# Mutating a minibinder against a DsrE family protein

The target is a DsrE family protein from Undibacterium.

Target sequence: MTKSLLLAGSLLLSGIASADSYVEPKITHATYGDVNIVVPVTSGDSSVWQLKLANIQNAMNAAQQFGGHLSVKVVNYGPGLELLAQKNNGIAKAVNDLRARGVQFLVCDQTLKRMNLDFHTLNGVSDTDVVPAGFLEVGWLQTQQYKVDPMN

Starting binder sequence: SPPMTFEEAMARMEEAAKKGNFDEAMQIMEEYLGNSKDLSKEERAEAFEAGVDMLDRQRKLWRAANQ

Computed backbone of the complex, before any changes:
Amino acid sequence: MTKSLLLAGSLLLSGIASADSYVEPKITHATYGDVNIVVPVTSGDSSVWQLKLANIQNAMNAAQQFGGHLSVKVVNYGPGLELLAQKNNGIAKAVNDLRARGVQFLVCDQTLKRMNLDFHTLNGVSDTDVVPAGFLEVGWLQTQQYKVDPMN
Amino acid sequence: SPPMTFEEAMARMEEAAKKGNFDEAMQIMEEYLGNSKDLSKEERAEAFEAGVDMLDRQRKLWRAANQ
């Protein structure tokens, strides 16, 4: 039923009952230029992951649309390390899609040490993705023209 | 105090996950893996994968019950 809504450029439509409160605005904006954002991921909650990953995708698209380029580094530490344990699911697909767009997913070595975990067990993580401490990396990247995503 | 067994860790993780406390569940897994000095590299990876798989199932259940 709802699947046919995705098909129905015609008809059918079939019942798309929409609340048409949204009105498409005429958006103008200055050219974004180069924007760099570091995104900390410290939660094992998939709804947090979904929101952050979707926001990155949307922001990269908006930057491109308005004459800019968004560079993103995601820093995973503590419970957030589990984001990079996702395999063969929608979260893993979103991570891989963003990697293909140039987003780097960084991993905290202190979390790896506390778990005594080989980083090769994580989705797509190489030596160059491991940083000494995730908390420190977020701070250091802000000295490297990155602005932090303020959401926890 | 004595380190958790794998069975204790999984039970505590599952209990936390059923309450929606997935940050706590991951912290329990970190504690278990960090304190379990007798696991081989392979056993550690297997324990981690098992915990992740269980938490993935619990997320689906929690989401279904709370949406």
């Amino acid at each position: 039923m709802t699947k046919s809504l995705l098909l129905a450029g015609s008809l059918l439509l079939s019942g798309i009952a929409s609340a048409d409160s949204y009105v498409e605005p005429k958006i103008t904006h200055a050219t974004y230029g180069d924007v760099n954002i570091v995104v900390p991921v410290t939660s094992g909650d998939s709804s947090v992951w979904q929101l952050k990953l979707a926001n990155i995708q949307n922001a990269m698209n908006a930057a491109q649309q308005f004459g800019g380029h968004l560079s993103v580094k995601v820093v995973n530490y503590g419970p957030g390390l589990e984001l990079l344990a996702q395999k063969n699911n929608g979260i893993a697909k979103a991570v891989n899609d963003l990697r293909a767009r140039g987003v780097q997913f960084l991993v905290c070595d202190q979390t790896l040490k506390r778990m005594n975990l080989d980083f090769h067990t994580l989705n797509g993580v190489s030596d160059t993705d491991v940083v000494p401490a995730g908390f420190l990396e977020v701070g250091w990247l802000q000295t490297q023209q990155y602005k932090v995503d303020p959401m926890n | 105090s004595p380190p958790m067994t794998f069975e204790e860790a999984m039970a505590r993780m599952e209990e936390a996950a059923k309450k929606g406390n997935f940050d706590e569940a991951m912290q329990i897994m970190e504690e278990y893996l960090g304190n379990s000095k007798d696991l081989s590299k392979e056993e550690r990876a297997e324990a981690f994968e098992a915990g992740v798989d269980m938490l993935d199932r619990q997320r689906k259940l929690w989401r279904a019950a709370n949406q």

Each reported effect rests on a prediction of the interface, so structures and outcomes alike are computed, not measured.

## Step 1: p.Val52Asp

Val52, in the binder's third helix, rests against target Ala85. With aspartate here, predicted binding is weaker, so the starting design remains the parent sequence. Asp52 hydrogen-bonds to target Gln86 but sits near the target's negative Glu82, while binder Glu49 loses its salt bridge to target Lys87. Charge repulsion probably outweighs the new bond.

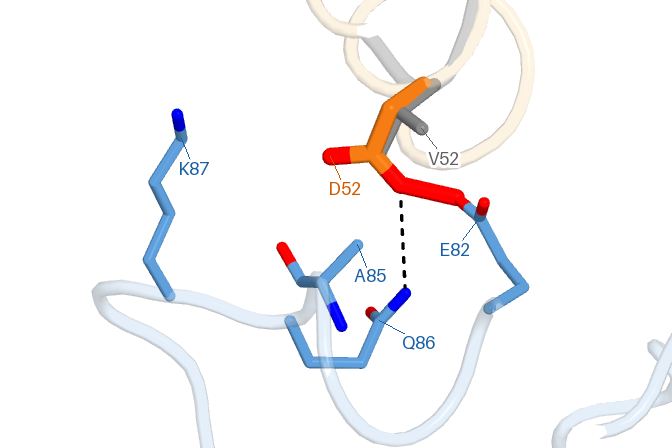
p.Val52Asp beside target Glu82, Ala85, Gln86 and Lys87, with the old side chain gray, the new one orange and target residues blue. Here and below, any dashes link polar atoms that lie close in one sampled model; some don't hold up in repeat predictions, and the text doesn't count them.

## Step 2: p.Met29Lys

Met29, in the binder's second helix, only grazes target Met115. Computed binding goes up with lysine, and this variant becomes the parent sequence. Lys29 forms a salt bridge with target Glu82, which loses its bridge to binder Arg59 but is also no longer close to the binder's negative Asp56. Better charge matching around Glu82 likely explains the gain.

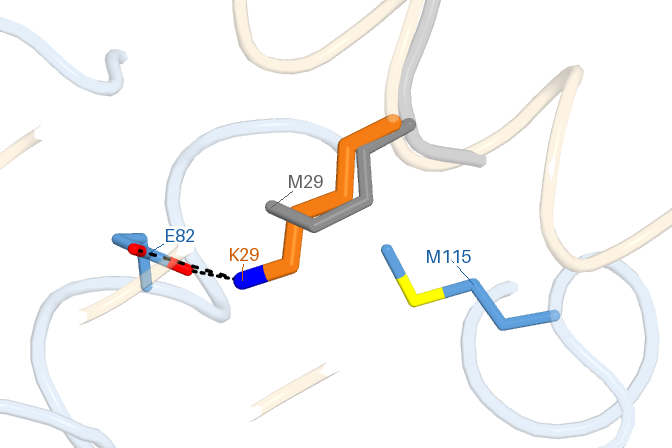
p.Met29Lys with target Glu82 and Met115.

## Step 3: p.Arg63Lys

Arg63, late in the binder's third helix, brushes target Gln50. Predicted binding is far weaker with lysine, and the mutation is dropped. The variant has no reliable placement on the target. The charge is conserved and the original contact is slight, so the contacts do not explain this loss.

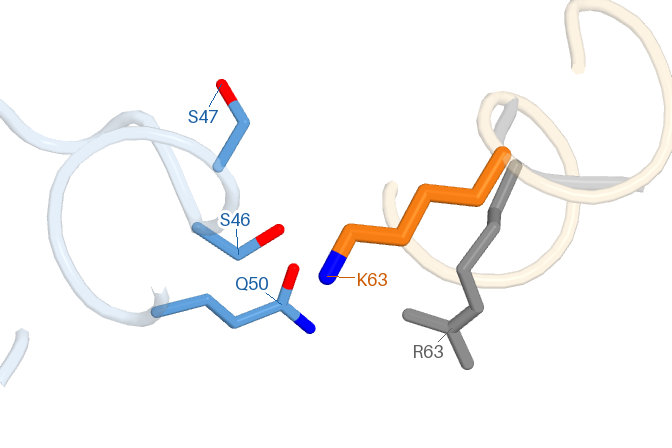
p.Arg63Lys overlaid on the parent pose, near target Ser46, Ser47 and Gln50.

## Step 4: p.Leu55Phe

Leu55, in the binder's third helix, makes marginal contact with target Glu82. Computed binding goes down sharply, and the parent sequence stays. Phe55 lies against Glu82, where a bulky nonpolar ring may crowd a carboxylate that prefers water or positive partners.

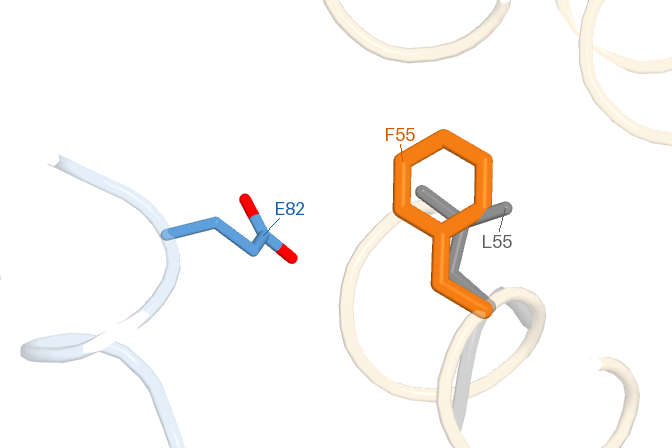
p.Leu55Phe next to target Glu82.

## Step 5: p.Leu33Phe

Leu33, in the binder's second helix, makes a hydrophobic contact with target Met115. Phenylalanine gives much weaker predicted binding and is not kept. No dependable complex emerges. Although the chemistry stays nonpolar, a rigid ring may not fit the space that leucine fills.

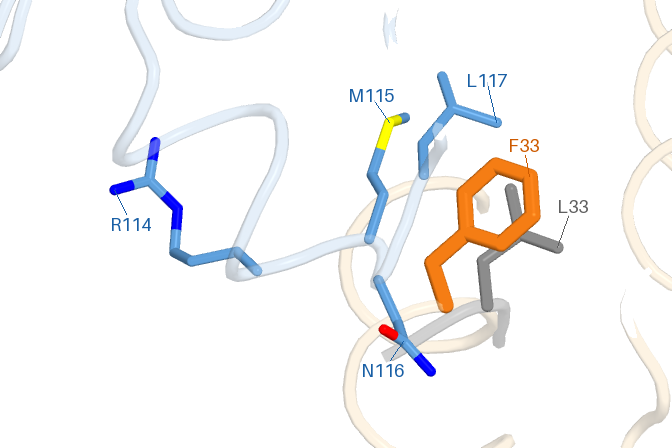
p.Leu33Phe overlaid on the parent pose, with target Arg114, Met115, Asn116 and Leu117.

## Step 6: p.Leu33Phe and p.Arg63Asn

These mutations replace the binder leucine against target Met115 and the arginine that skims target Gln50. Computed binding drops steeply, leaving the parent sequence unchanged. The binder's position is again uncertain. Phe33 alone causes a large loss, so the effect of Asn63 cannot be read here.

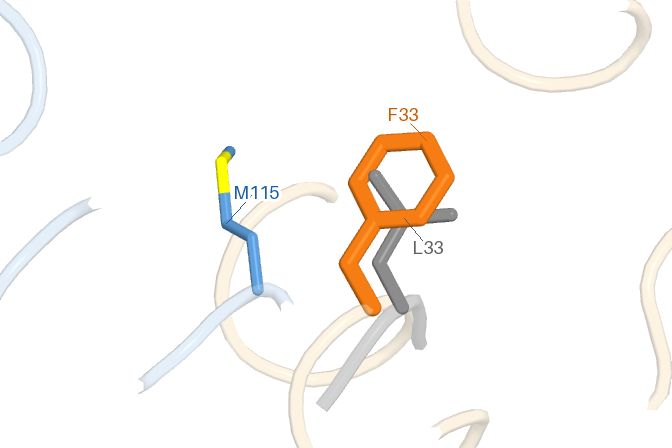
p.Leu33Phe overlaid on the parent pose, beside target Met115.

## Step 7: p.Gly34Phe

Gly34, in the binder's second helix, lightly touches target Arg114 and Met115 in the parent sequence. Predicted binding is far weaker, and glycine stays. Phe34 merely grazes Arg114, and the binder shifts: its Asp23 loses hydrogen bonds to target Ser43 and Gly44, while its Lys41 and Ala45 meet target Thr121. Having no side chain probably lets position 34 approach the target closely.

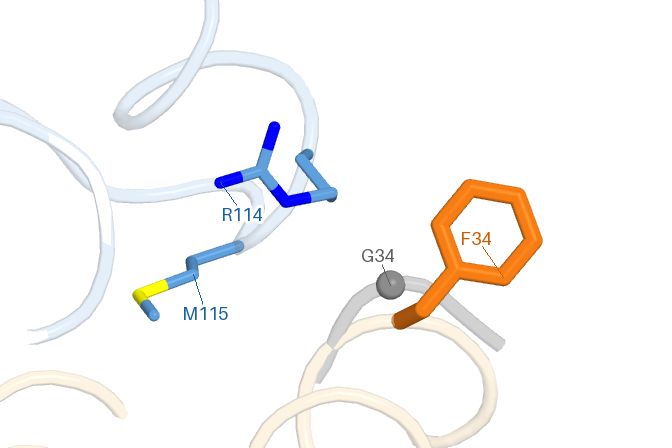
p.Gly34Phe with target Arg114 and Met115.

## Step 8: p.Asp23Trp and p.Asp53Glu

Asp23, in the binder's second helix, hydrogen-bonds to target Ser43 and the Gly44 backbone. Asp53, in the third, forms a salt bridge with target Lys87. Computed binding goes far down, and neither mutation is retained. No trustworthy pose is found. Tryptophan cannot accept hydrogen bonds as aspartate does, which may matter, but the two effects are not separated.

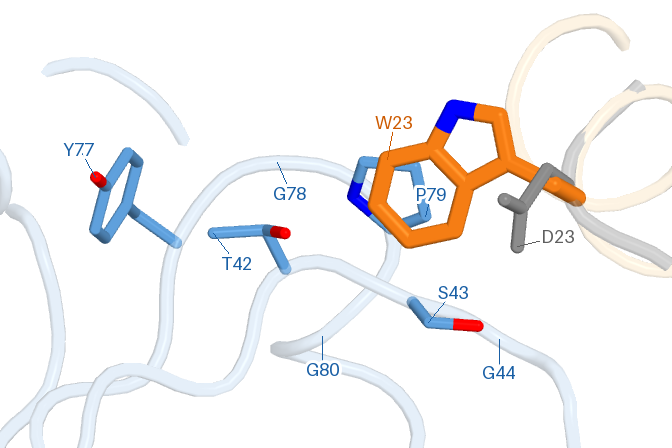
p.Asp23Trp overlaid on the parent pose, near target Ser43, Gly44 and Pro79.

## Step 9: p.Phe22Val and p.Arg44Gly

Binder Phe22 brushes target Gly44 and Asp45. Arg44, in the binder's third helix, hydrogen-bonds to the backbone of target Met115 and Asn116 and leans on Asn116 and Leu117. The pair makes predicted binding much weaker and is discarded. The variant cannot be placed with confidence. Glycine removes those side-chain bonds and may loosen the helix, though Val22 could also contribute.

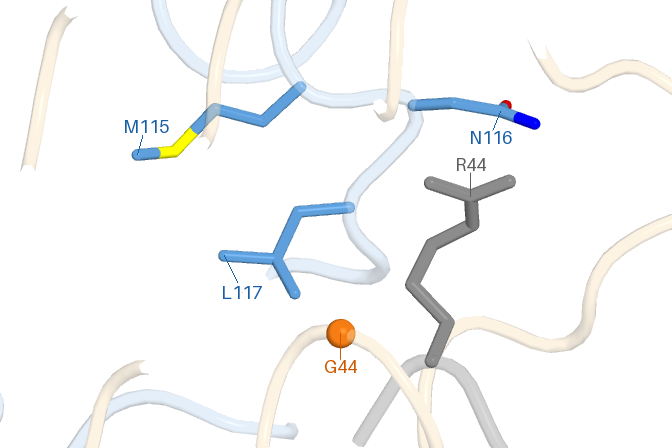
p.Arg44Gly overlaid on the parent pose, with target Met115, Asn116 and Leu117.

## Step 10: p.Leu33Trp

Tryptophan replaces the binder leucine resting on target Met115. Computed binding falls a long way, so Leu33 remains. As with phenylalanine, no convincing pose results, supporting the inference that this spot has little room for aromatic rings.

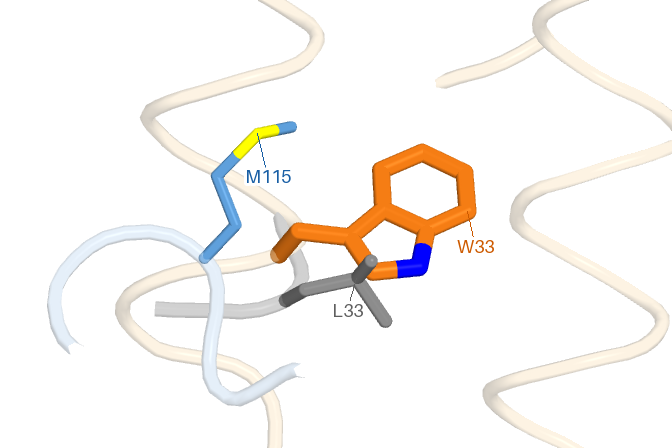
p.Leu33Trp beside target Met115.

## Step 11: p.Glu30Arg and p.Leu33Phe

Glu30, in the binder's second helix, forms a salt bridge with target Arg114 and, like binder Leu33, contacts target Met115. Predicted binding is far weaker, and the parent sequence holds. The complex is too uncertain to interpret. Arg30 would put a positive charge near Arg114, but Phe33 alone could account for the loss.

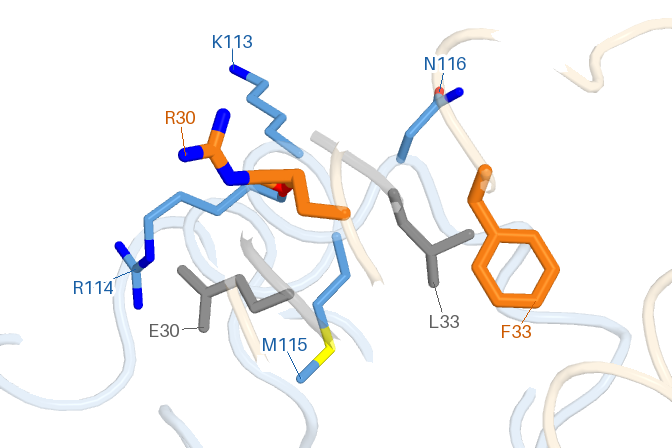
p.Glu30Arg and p.Leu33Phe near target Lys113, Arg114, Met115 and Asn116.

## Step 12: p.Asp23Tyr and p.Lys41Pro

Binder Asp23 hydrogen-bonds to target Ser43 and Gly44, while Lys41, early in the third helix, forms a salt bridge with target Asp118. Computed binding goes down heavily, and both mutations are dropped. No reliable arrangement appears. Tyrosine may be too large for the target loop, and proline removes a charge and can distort a helix; either could be responsible.

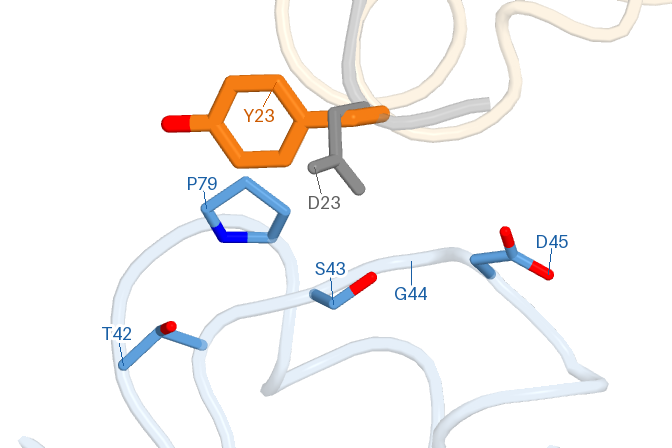
p.Asp23Tyr overlaid on the parent pose, near target Ser43, Gly44, Asp45 and Pro79.

## Step 13: p.Asp23Ser and p.Phe48Tyr

Binder Asp23 bonds to the target's Ser43–Gly44 loop, and Phe48, in the third helix, sits among target Leu81, Ala85, Leu117, Thr121 and Leu122. Predicted binding is much weaker, so the parent sequence is retained. The pose is again unresolved. Serine may fall short of the loop, or tyrosine may bury a hydroxyl in a largely nonpolar patch.

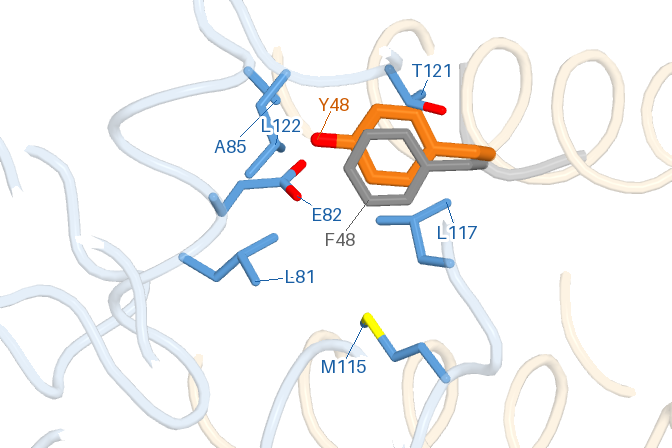
p.Phe48Tyr overlaid on the parent pose, among target Leu81, Ala85, Met115, Leu117, Thr121 and Leu122.

## Step 14: p.Arg44Phe

Binder Arg44 donates hydrogen bonds to the backbone of target Met115 and Asn116. With phenylalanine, computed binding goes down, and arginine stays. Phe44 preserves the packing against target Asn116 and Leu117 but cannot make those bonds, and binder Lys41 loses its bridge to target Asp118. Bulk alone seems insufficient here.

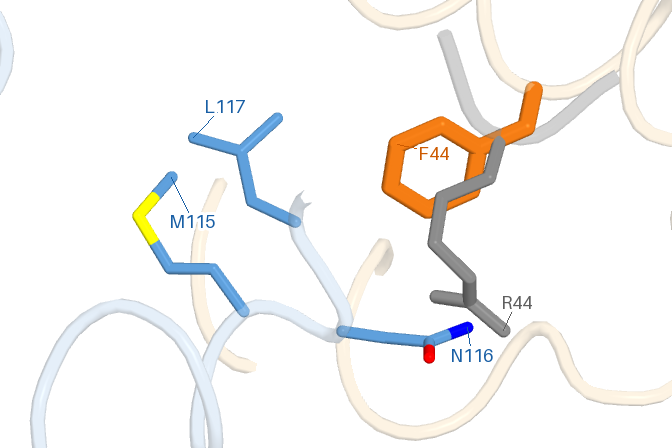
p.Arg44Phe with target Met115, Asn116 and Leu117.

## Step 15: p.Ala16Glu and p.Met26Phe

Ala16, in the binder's first helix, has no consistent target contact. Met26, in the second, lies against target Pro79 and Glu82. Predicted binding is stronger, making this the new parent sequence. Glu16 likewise lacks a lasting contact, whereas Phe26 reaches target Gly78, Pro79, Leu81, Glu82, Thr111 and Met115. Fuller packing plausibly outweighs lost contacts, including those from binder Asp23 to target Ser43 and binder Asp53 to target Lys87. Neither mutation is tested alone, so the credit is uncertain.

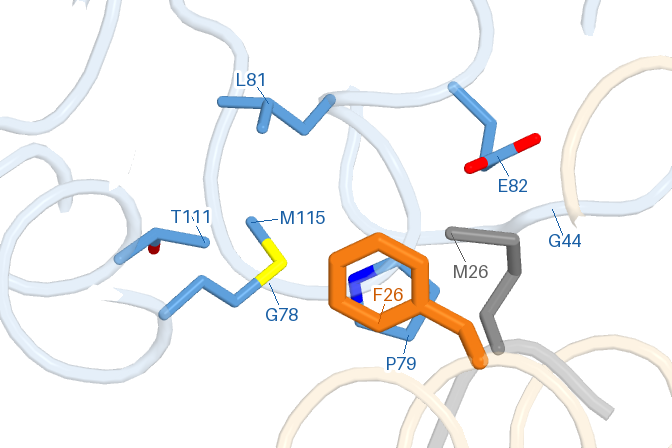
p.Met26Phe among target Gly78, Pro79, Leu81, Glu82, Thr111 and Met115.

## Step 16: p.Ala65Lys

Ala65, near the binder's C-terminus, makes no lasting contact with the target. Computed binding goes down, and the mutation is not kept. Lys65 also finds no steady partner, yet the pose moves: binder Asp23 loses target Gly44 and Pro79, and binder Phe26 loses target Thr111. Local contacts do not explain the shift.

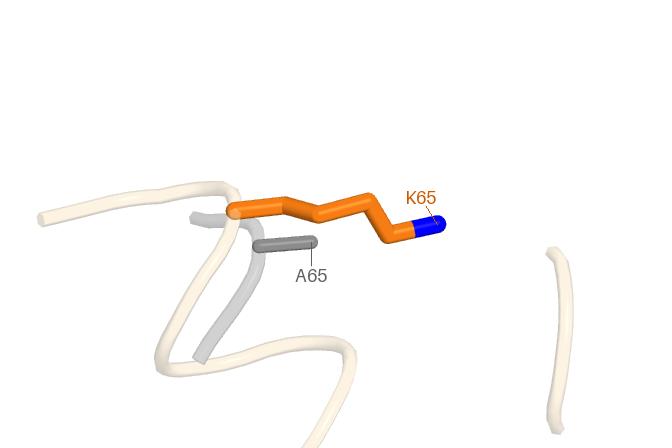
p.Ala65Lys with the parent binder overlaid on the new pose and no target residue near enough to draw.

## Final design and the target's preferences

The best design comes from step 15 and carries p.Ala16Glu, p.Met26Phe and p.Met29Lys. Its predicted binding is far stronger than the starting design's, and its interface is modelled with confidence.

Final binder sequence: SPPMTFEEAMARMEEEAKKGNFDEAFQIKEEYLGNSKDLSKEERAEAFEAGVDMLDRQRKLWRAANQ

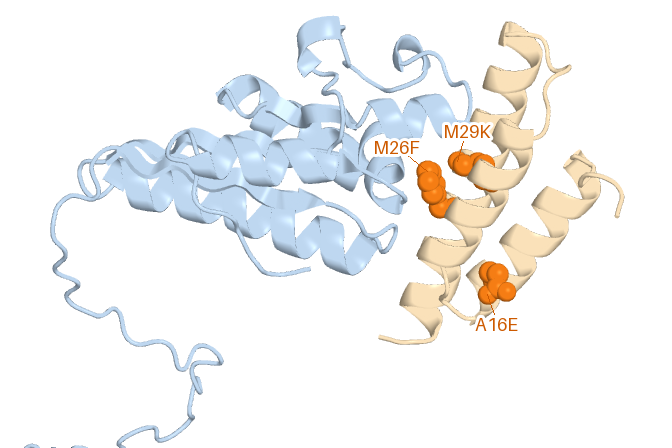
The final complex, with the target pale blue, the binder pale orange and the mutated side chains as orange spheres.

The predictions favor a nonpolar center on the binder's second and third helices. Phe26 covers the target patch around Pro79, Leu81 and Met115, while Phe48 meets target Ala85, Met115, Leu117, Thr121 and Leu122. Smaller residues appear to suit the neighboring spots: Leu33 against target Met115, Val52 against target Ala85, and glycine at 34, whose backbone hydrogen-bonds to that of target Arg114.

Around this center, the predictions favor complementary polar groups. Binder Lys29 and Arg59 pair with target Glu82, binder Glu30 with target Arg114, binder Lys41 with target Asp118, and binder Glu49 with target Lys87. Binder Arg44 and Asp23 hydrogen-bond to the target backbone, at Met115–Asn116 and Gly44 respectively. Support is firmest for Lys29 and Arg44, which are tested by single mutations.

The modelled results argue against aromatic rings at binder positions 33, 34, 44 and 55, and against added negative charge near target Glu82. They also favor keeping binder Arg63 and Ala65, for reasons the contacts do not reveal.